# Binder contacts on the HTH luxR-type domain of a Hafnia paralvei protein

## The surface the binder covers

The target is an HTH luxR-type domain-containing protein from Hafnia paralvei. The binder covers a mostly helical surface with three parts: a stretch from S8 to E17 that mixes serines with Y9, I13 and I16; a second stretch from S21 to F30, where A22 and L25 sit near K26 and S29; and an acidic patch near the C-terminus, around E84 and P86. Both the structures and the outcomes described here come from computation, and none is an assay result.

Target sequence: MKKTTNLSYALSICAIEHKLSATELKIISFIANGVSLTEVSRITQRSIKTLSTHKRSAYVKIGVESDVGFIHYLYAINFILNEESPST

The binder is a 92-residue minibinder that meets this surface with its first two helices. In the starting design, L7, L11 and L14 of helix 1 face A22, L25, S12, A15 and I16, while R18 reaches E84. Helix 2 supplies H47 and E51 near S8, F50 between S12 and L25, and L54, V57 and M58 toward K26, S29 and F30.

Starting design: SAQEALLEEVLEVLGEVRRTWKAEKAKGTPKGQKLAKKLKALLKEVHSLFEQQLMLVMIGSDSPEIQAKAAKIKAKLEAAKAKHEEIKGQIN

Computed backbone of the complex, before any changes:
Amino acid sequence: MKKTTNLSYALSICAIEHKLSATELKIISFIANGVSLTEVSRITQRSIKTLSTHKRSAYVKIGVESDVGFIHYLYAINFILNEESPST
Amino acid sequence: SAQEALLEEVLEVLGEVRRTWKAEKAKGTPKGQKLAKKLKALLKEVHSLFEQQLMLVMIGSDSPEIQAKAAKIKAKLEAAKAKHEEIKGQIN
């Protein structure tokens, strides 16, 4: 679906604009795909505390305060990018 | 890790190509529009590499299969960098 492709493009723009590390990008990409931090902990074998620290660091850089805020940010970016997206 | 380092490298190239694309598009000249078209195609190539490399990073494995896939992504990234330099040489 176009929204799945556009979401990954929104993630790339987010990472570029806010200078996210690969670790930060990895964590928030799981969140963007609807994977809970508990499940990310199981997948990555990292503590929830460590993952939460990386998530919060990313959110500070982006300027969002919650997972809901982050998702809204991505969809807002995605809406703007449909006017400028190179994917088509 | 090596896969995370490559992901950061892909992001750097993507950002560079995107910056060039926006600059040429903003000129509004026939030459700028022509170059913006080439840069848009290159952006699609690099964005595809981003999607593939992010997937490998999220998998988190460093198996020979993953290493082989990353090597192909790296090779395509180097080709994309060369295309970008070639297009930048046409700017004036």

## Helix 1 and its surroundings

The first variant joins two mutations in helix 1, E8D + R18Q. It is predicted to engage the target much less strongly than the working design, which stays as it was. D8 keeps the contact with A22 and the side-chain hydrogen bond to that residue's backbone. R18, however, had touched I13 and formed a salt bridge with E84, whereas Q18 only touches I16. Losing the positive charge opposite E84 is a likely cause, though the pair does not isolate it.

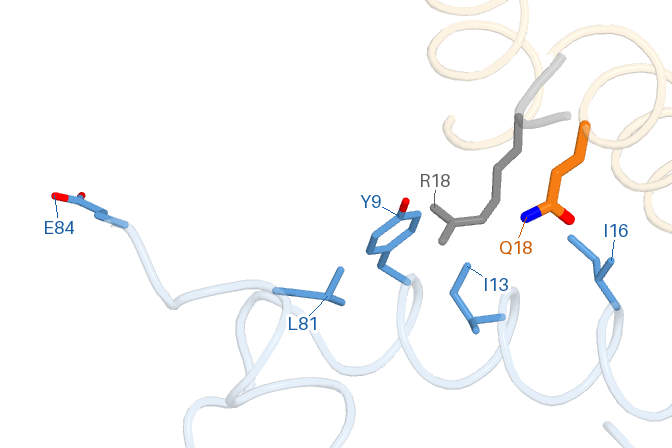
Close-up of R18Q with target residues Y9, I13, I16, L81 and E84; the old side chain is gray, the new one orange and the target blue. Each close-up shows one of several predicted models, with close polar atoms joined by dashes; only those that persist from model to model count as bonds in the text.

The next variant changes both helices, with L14K + H47F. Following these mutations, predicted binding to the target is greatly reduced, and the working design is kept. K14 still touches I16 and adds contact and a hydrogen bond with S12, while the binder's R18 gains a salt bridge with E17. F47 still lies against S8 and Y9 but cannot replace the hydrogen bond from H47's side chain to the backbone of Y9. That lost polar contact may outweigh the gains, but the two mutations are not separated here.

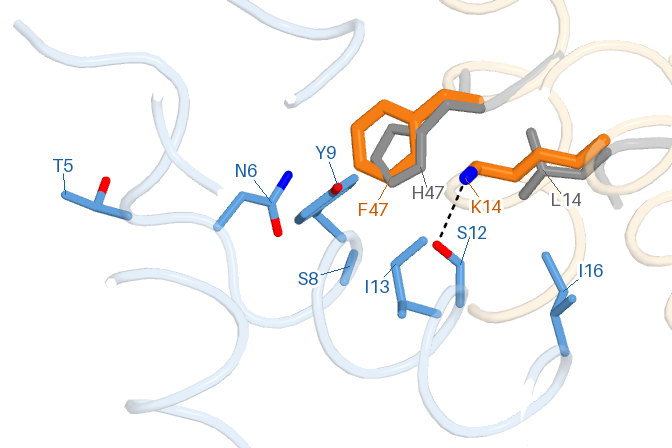
Close-up of H47F and L14K with target residues T5, N6, S8, Y9, S12, I13 and I16.

L7F enlarges a helix 1 side chain that sits against A22 and L25. It seems, from the prediction, that this variant binds the target far less strongly than the working design, which is retained. The model gives no reliable placement for F7, so its contacts cannot be compared with those of L7. The bulkier aromatic ring may simply not fit where leucine did.

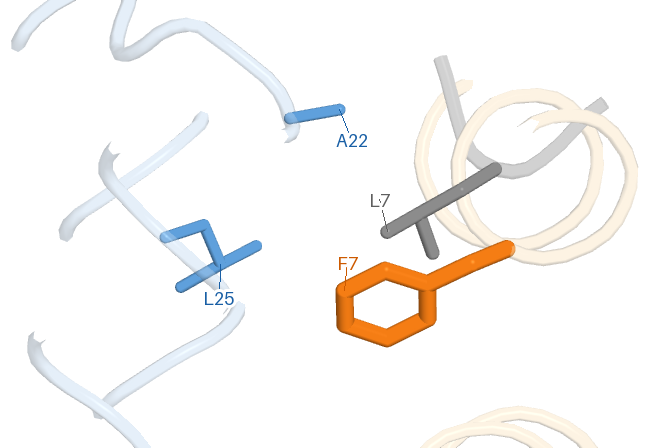
Close-up of L7F with target residues A22 and L25.

E4W + K44R alters the start of helix 1 and a lysine in helix 2. If you make these mutations in this binder, predicted binding to the target goes down sharply, so neither is adopted. E4 had rested against A22, and K44 had no steady contact. Neither new side chain is placed reliably, so the contacts do not explain the result or show which mutation matters more.

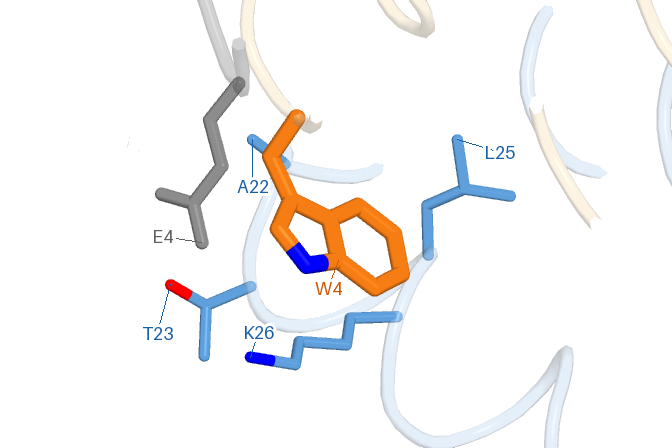
Close-up of E4W with target residues A22, T23, L25 and K26.

G15I + K40A adds bulk to helix 1 and trims helix 2. The modeled complex suggests that this pair, versus the working design, greatly loosens binding to the target; the working design remains in place. I15 gains contact with I16, which G15 only grazed. A40 gives up K40's marginal contacts with S85, P86 and T88, and E51 loses its hydrogen bond to S8. Crowding from the larger residue at position 15 is one possible reason, but the effect of K40A is mixed in.

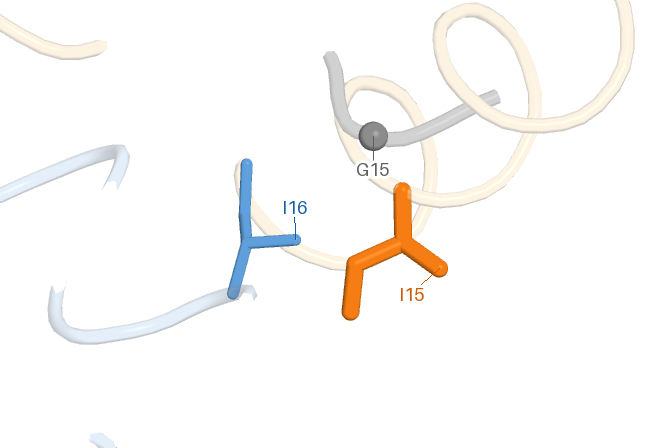
Close-up of G15I with target residue I16.

## Helix 2 between S8 and S29

V57N puts a polar side chain near the end of helix 2. The variant is predicted to engage the target less strongly than the working design, which is unchanged. The hydrogen bond from residue 57's backbone to K26 survives, but the side-chain contact with K26 does not. The hydrophobic valine probably suits this spot better than the polar asparagine.

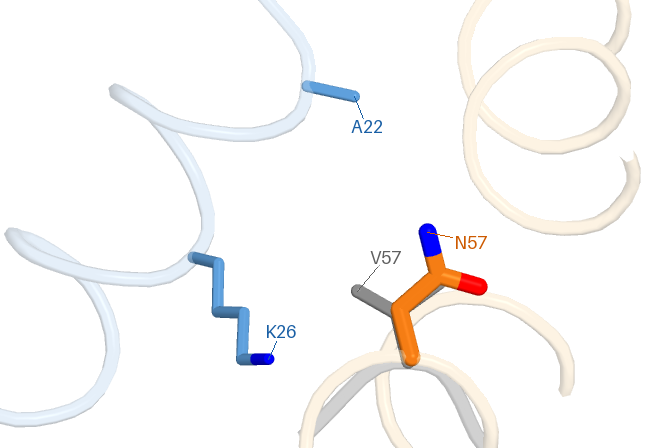
Close-up of V57N with target residues A22 and K26.

E51H exchanges an acidic side chain for an imidazole. Following this mutation, predicted binding to the target is reduced, and E51 stays. H51 keeps both the hydrogen bond and the contact with S8, so the contacts do not account for the drop. The loss of negative charge may contribute.

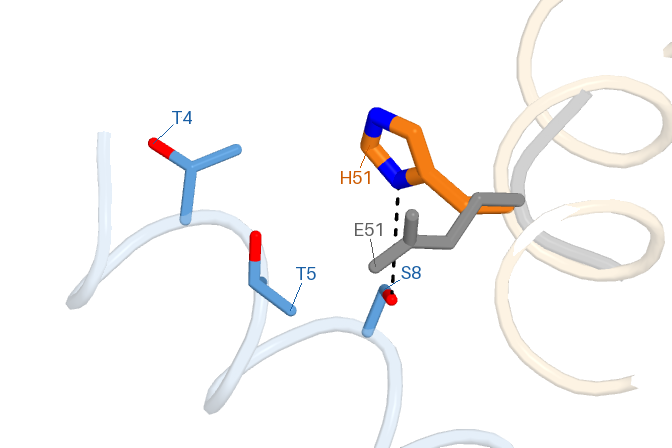
Close-up of E51H with target residues T4, T5 and S8.

R18G + E51R removes one charged side chain and reverses the charge of another. It seems that this variant binds the target far less strongly than the working design, according to the prediction, and it is set aside. G18 has no steady contact, so R18's touch on I13 and its salt bridge with E84 both vanish. R51 still lies against S8 but without the hydrogen bond, and L11 loses S12. The missing charge pair at E84 is a plausible cause, though both mutations may contribute.

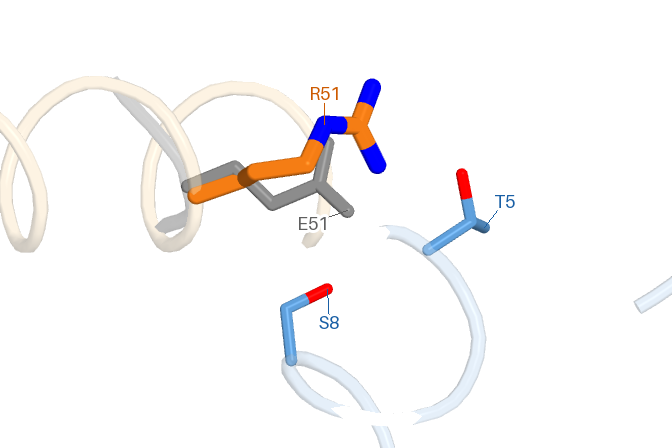
Close-up of E51R with target residues T5 and S8.

L54H + Q67R changes helix 2 and the more distant helix 3. If you make these mutations in this binder, predicted binding to the target goes up, and the variant becomes the working design. L54 had rested against S29; H54 instead touches L25 and hydrogen-bonds to S29. M58 gains K26, although L7 loses L25 and E51 loses its contacts with S8. Position 67 has no steady contact before or after. A polar partner for the S29 side chain is the likelier benefit, but the pair is not split.

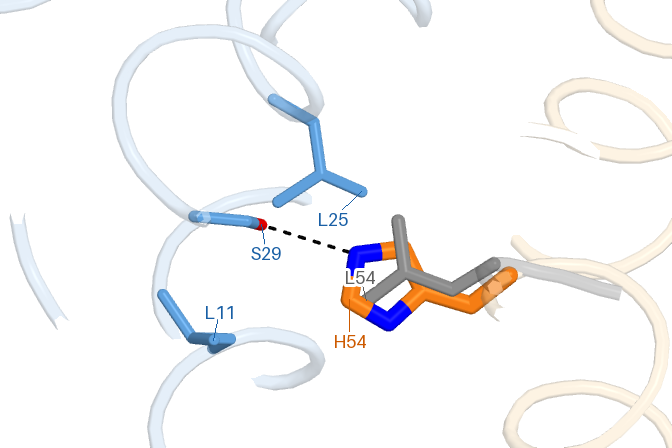
Close-up of L54H with target residues L11, L25 and S29.

## Around K34 and K22

K34A shortens a lysine in helix 2. The modeled complex suggests that this mutation, versus the working design, leaves binding to the target about the same, and K34 is kept. Neither side chain makes steady contact with the target, which fits the small effect.

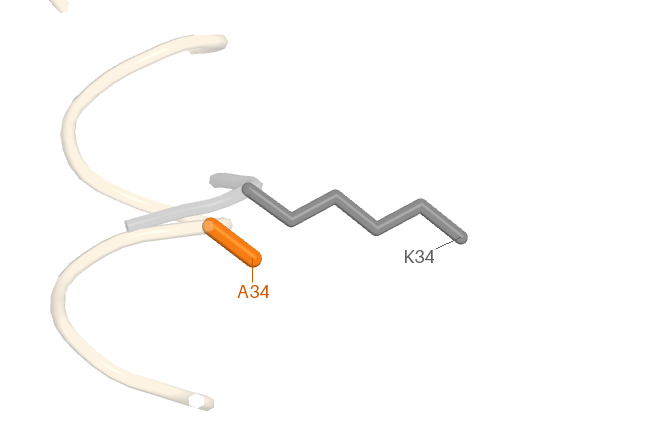
Close-up of K34A, with no target residue near enough to be drawn.

K22L replaces a charged side chain in helix 1 with a hydrophobic one. The variant is predicted to engage the target about as strongly as the working design, which again carries on unchanged. Position 22 makes no steady contact with either residue, so there is little at the interface to gain or lose.

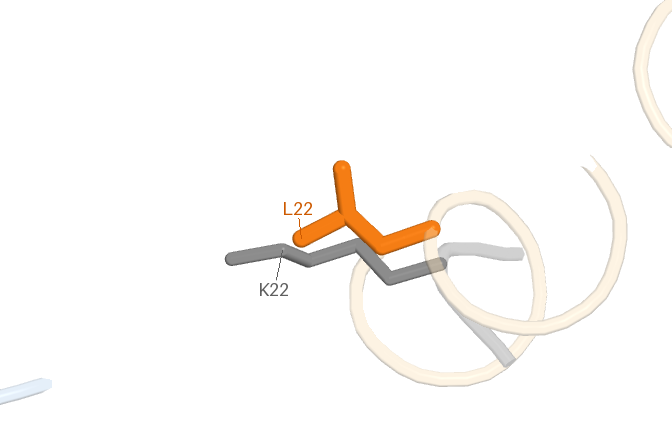
Close-up of K22L, with no target residue near enough to be drawn.

## The center, from Y9 to F30

F50S + H54D alters two neighboring contacts in helix 2. Following these mutations, predicted binding to the target is greatly reduced, and the working design stands. F50 had lain against S12 and L25, while S50 only grazes S12. D54 loses H54's contact with L25 and hydrogen bond to S29. New contacts from H47 and E51 around S8 and P86 do not compensate, and L11, V57 and M58 each lose a contact. Replacing a large aromatic ring with a small polar group probably hurts, though H54D may share the blame.

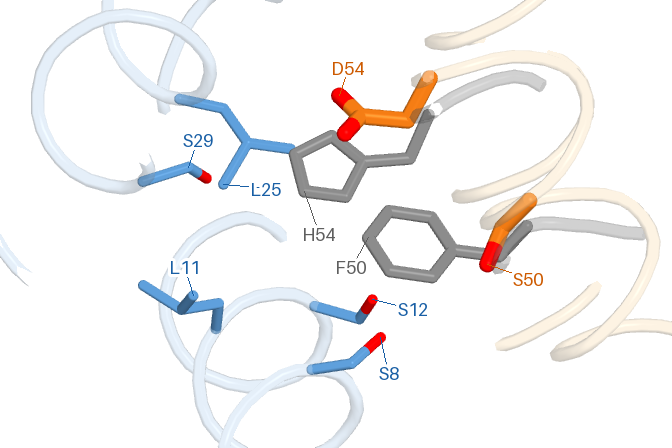
Close-up of F50S and H54D with target residues S8, L11, S12, L25 and S29.

L14K now appears alone, in the working design that carries H54 and R67. It seems that this variant binds the target more strongly than the previous working design, as predicted, and it takes over that role. L14 had touched only I16; K14 touches Y9, S12 and I16 and hydrogen-bonds to S12. K40 also reaches E84, and H47 reaches P86. A long side chain with a polar end appears to suit this mixed surface. The earlier loss with H47F therefore need not be due to L14K, although the background also differs.

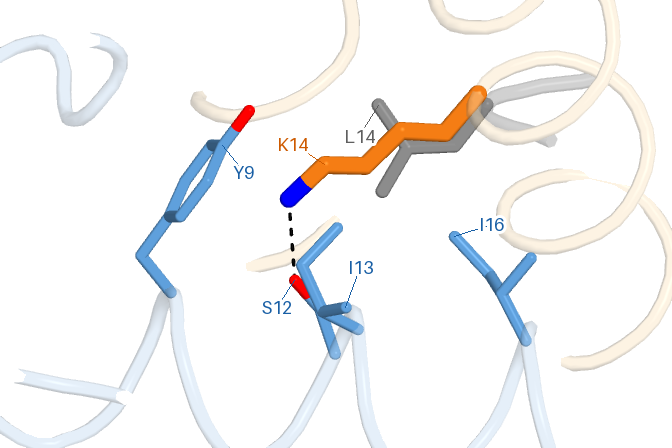
Close-up of L14K with target residues Y9, S12, I13 and I16.

G15W places a large aromatic side chain beside the new lysine. If you make this mutation in this binder, predicted binding to the target goes down, so G15 remains. W15 gains contact with I16, but K14 loses its hydrogen bond to S12, K40 loses E84 and H47 loses S8. Bulk at position 15 may disturb its more useful neighbors.

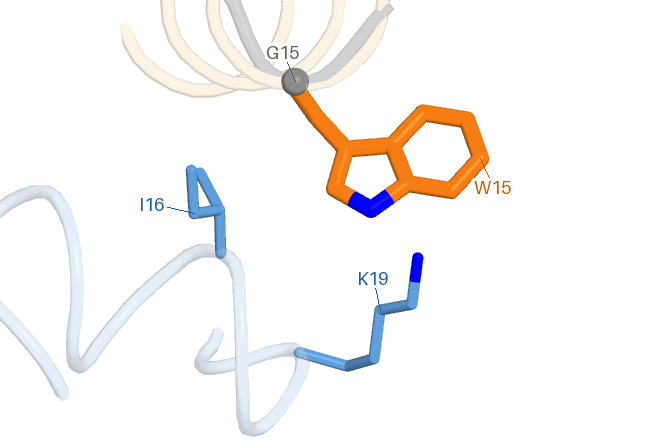
Close-up of G15W with target residues I16 and K19.

V57Q + M58T modifies the end of helix 2. The modeled complex suggests that these mutations, versus the working design, loosen binding to the target, and they are not adopted. Q57 still touches K26, but the backbone hydrogen bond there is lost. T58 keeps F30 but gives up M58's contacts with K26 and S29, while E4 gains a hydrogen bond to T23. The smaller side chain at 58 probably covers less surface, but each mutation's share is unknown.

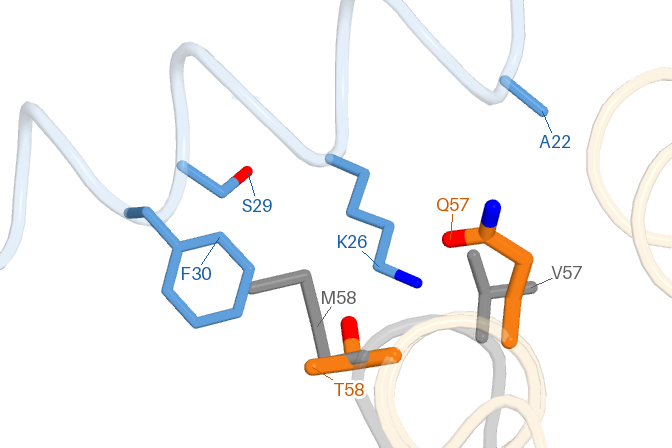
Close-up of M58T and V57Q with target residues A22, K26, S29 and F30.

## From S21 to P86

E8D + K44H shortens an acid in helix 1 and swaps a lysine in helix 2. The variant is predicted to engage the target about as strongly as the working design, which is retained. D8 keeps the side-chain hydrogen bond to the backbone of A22 but loses E8's contacts with S21 and A22. H44 keeps P86 and adds S85 and a side-chain hydrogen bond to the backbone of E84; E4 also gains a hydrogen bond to T23. These gains may offset the losses.

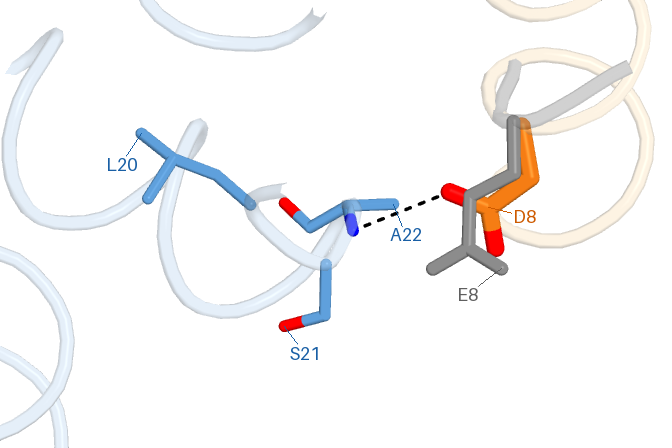
Close-up of E8D with target residues L20, S21 and A22.

K40A + M58D affects both ends of the helix 2 contact surface. Following these mutations, predicted binding to the target is greatly reduced, and the working design holds. A40 loses K40's contact with E84 and the hydrogen bond to its backbone. D58 barely meets K26 and loses S29 and F30. W21 gains P86, but K44 and H47 lose it, and H54 loses L25. Putting a charge where M58 met F30 is a likely problem, with K40A a possible contributor.

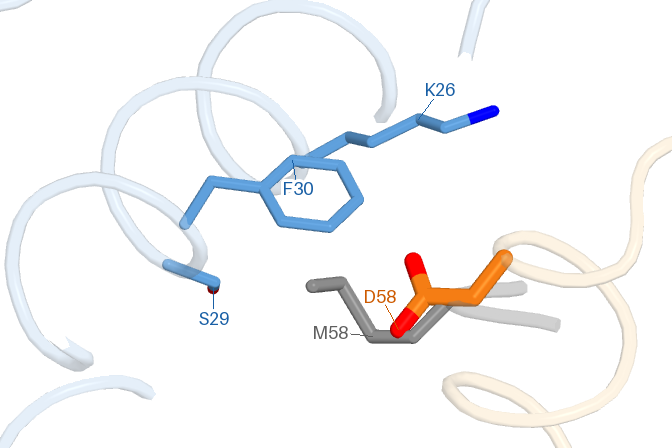
Close-up of M58D with target residues K26, S29 and F30.

E4A + E51Q removes two negative charges. It seems that this variant binds the target less strongly than the working design, by the same kind of prediction, and both glutamates stay. A4 only grazes A22, and Q51 only grazes S8, without E51's hydrogen bond. K40 also loses its contact with E84. The weakened contacts fit the result, but they do not rank the two mutations.

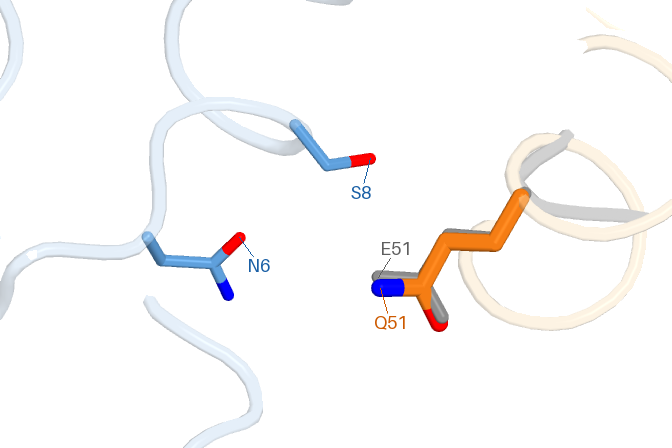
Close-up of E51Q with target residues N6 and S8.

H47Y + H54N replaces two histidines in helix 2. If you make these mutations in this binder, predicted binding to the target goes down sharply, and the working design is unchanged. H47 had touched S8, Y9 and P86, while H54 had met L25 and S29. Neither replacement is placed reliably, so the lost interactions cannot be traced, nor the effects separated.

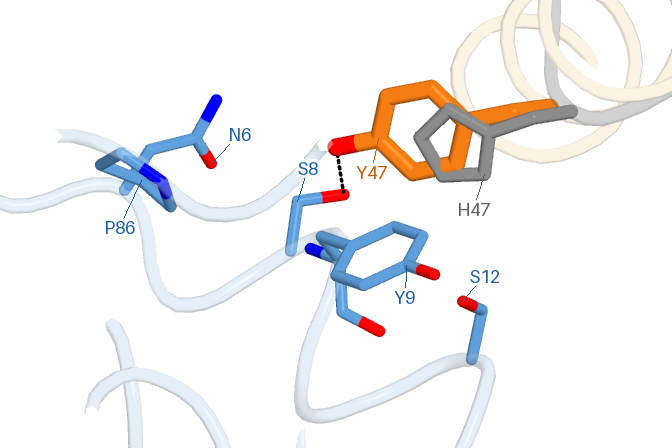
Close-up of H47Y with target residues N6, S8, Y9, S12 and P86.

The best design overall carries L14K, L54H and Q67R, and it is predicted to bind far more strongly than the starting design.

Final design: SAQEALLEEVLEVKGEVRRTWKAEKAKGTPKGQKLAKKLKALLKEVHSLFEQQHMLVMIGSDSPEIRAKAAKIKAKLEAAKAKHEEIKGQIN

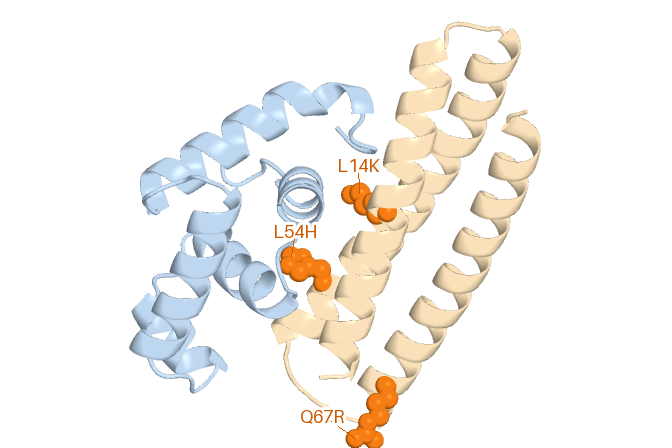
The whole final complex, with the target pale blue, the binder pale orange and the side chains that differ from the start shown as orange spheres.

## What this target wants from a binder

The predictions favor a hydrophobic core with polar groups placed around it. L7 and L11 cover A22, S12, A15 and I16, and F50 bridges S12 and L25. Phenylalanine at 7 is unfavorable, as is serine at 50 when paired with H54D. V57 and M58 suit the K26 to F30 end; the polar replacements tested there all do worse, though only V57N is tested alone.

Around that core, K14 answers S12 while still covering Y9 and I16, and H54 answers S29. The case for K14 is the cleaner one, because L54H arrives with Q67R. Near the acidic patch, R18 pairs with E17 and E84, and K40 also reaches E84. Variants lacking either positive side chain are predicted to be weaker, but always alongside another mutation.

Near S8, the predictions favor glutamate at 51 over histidine, and also over arginine or glutamine in paired variants. Histidine at 47 is likewise preferred in the combinations tested. Bulk at G15 is best avoided, even though it adds contact with I16. K22 and K34 tolerate the single changes tried, so they offer more freedom than the contact positions.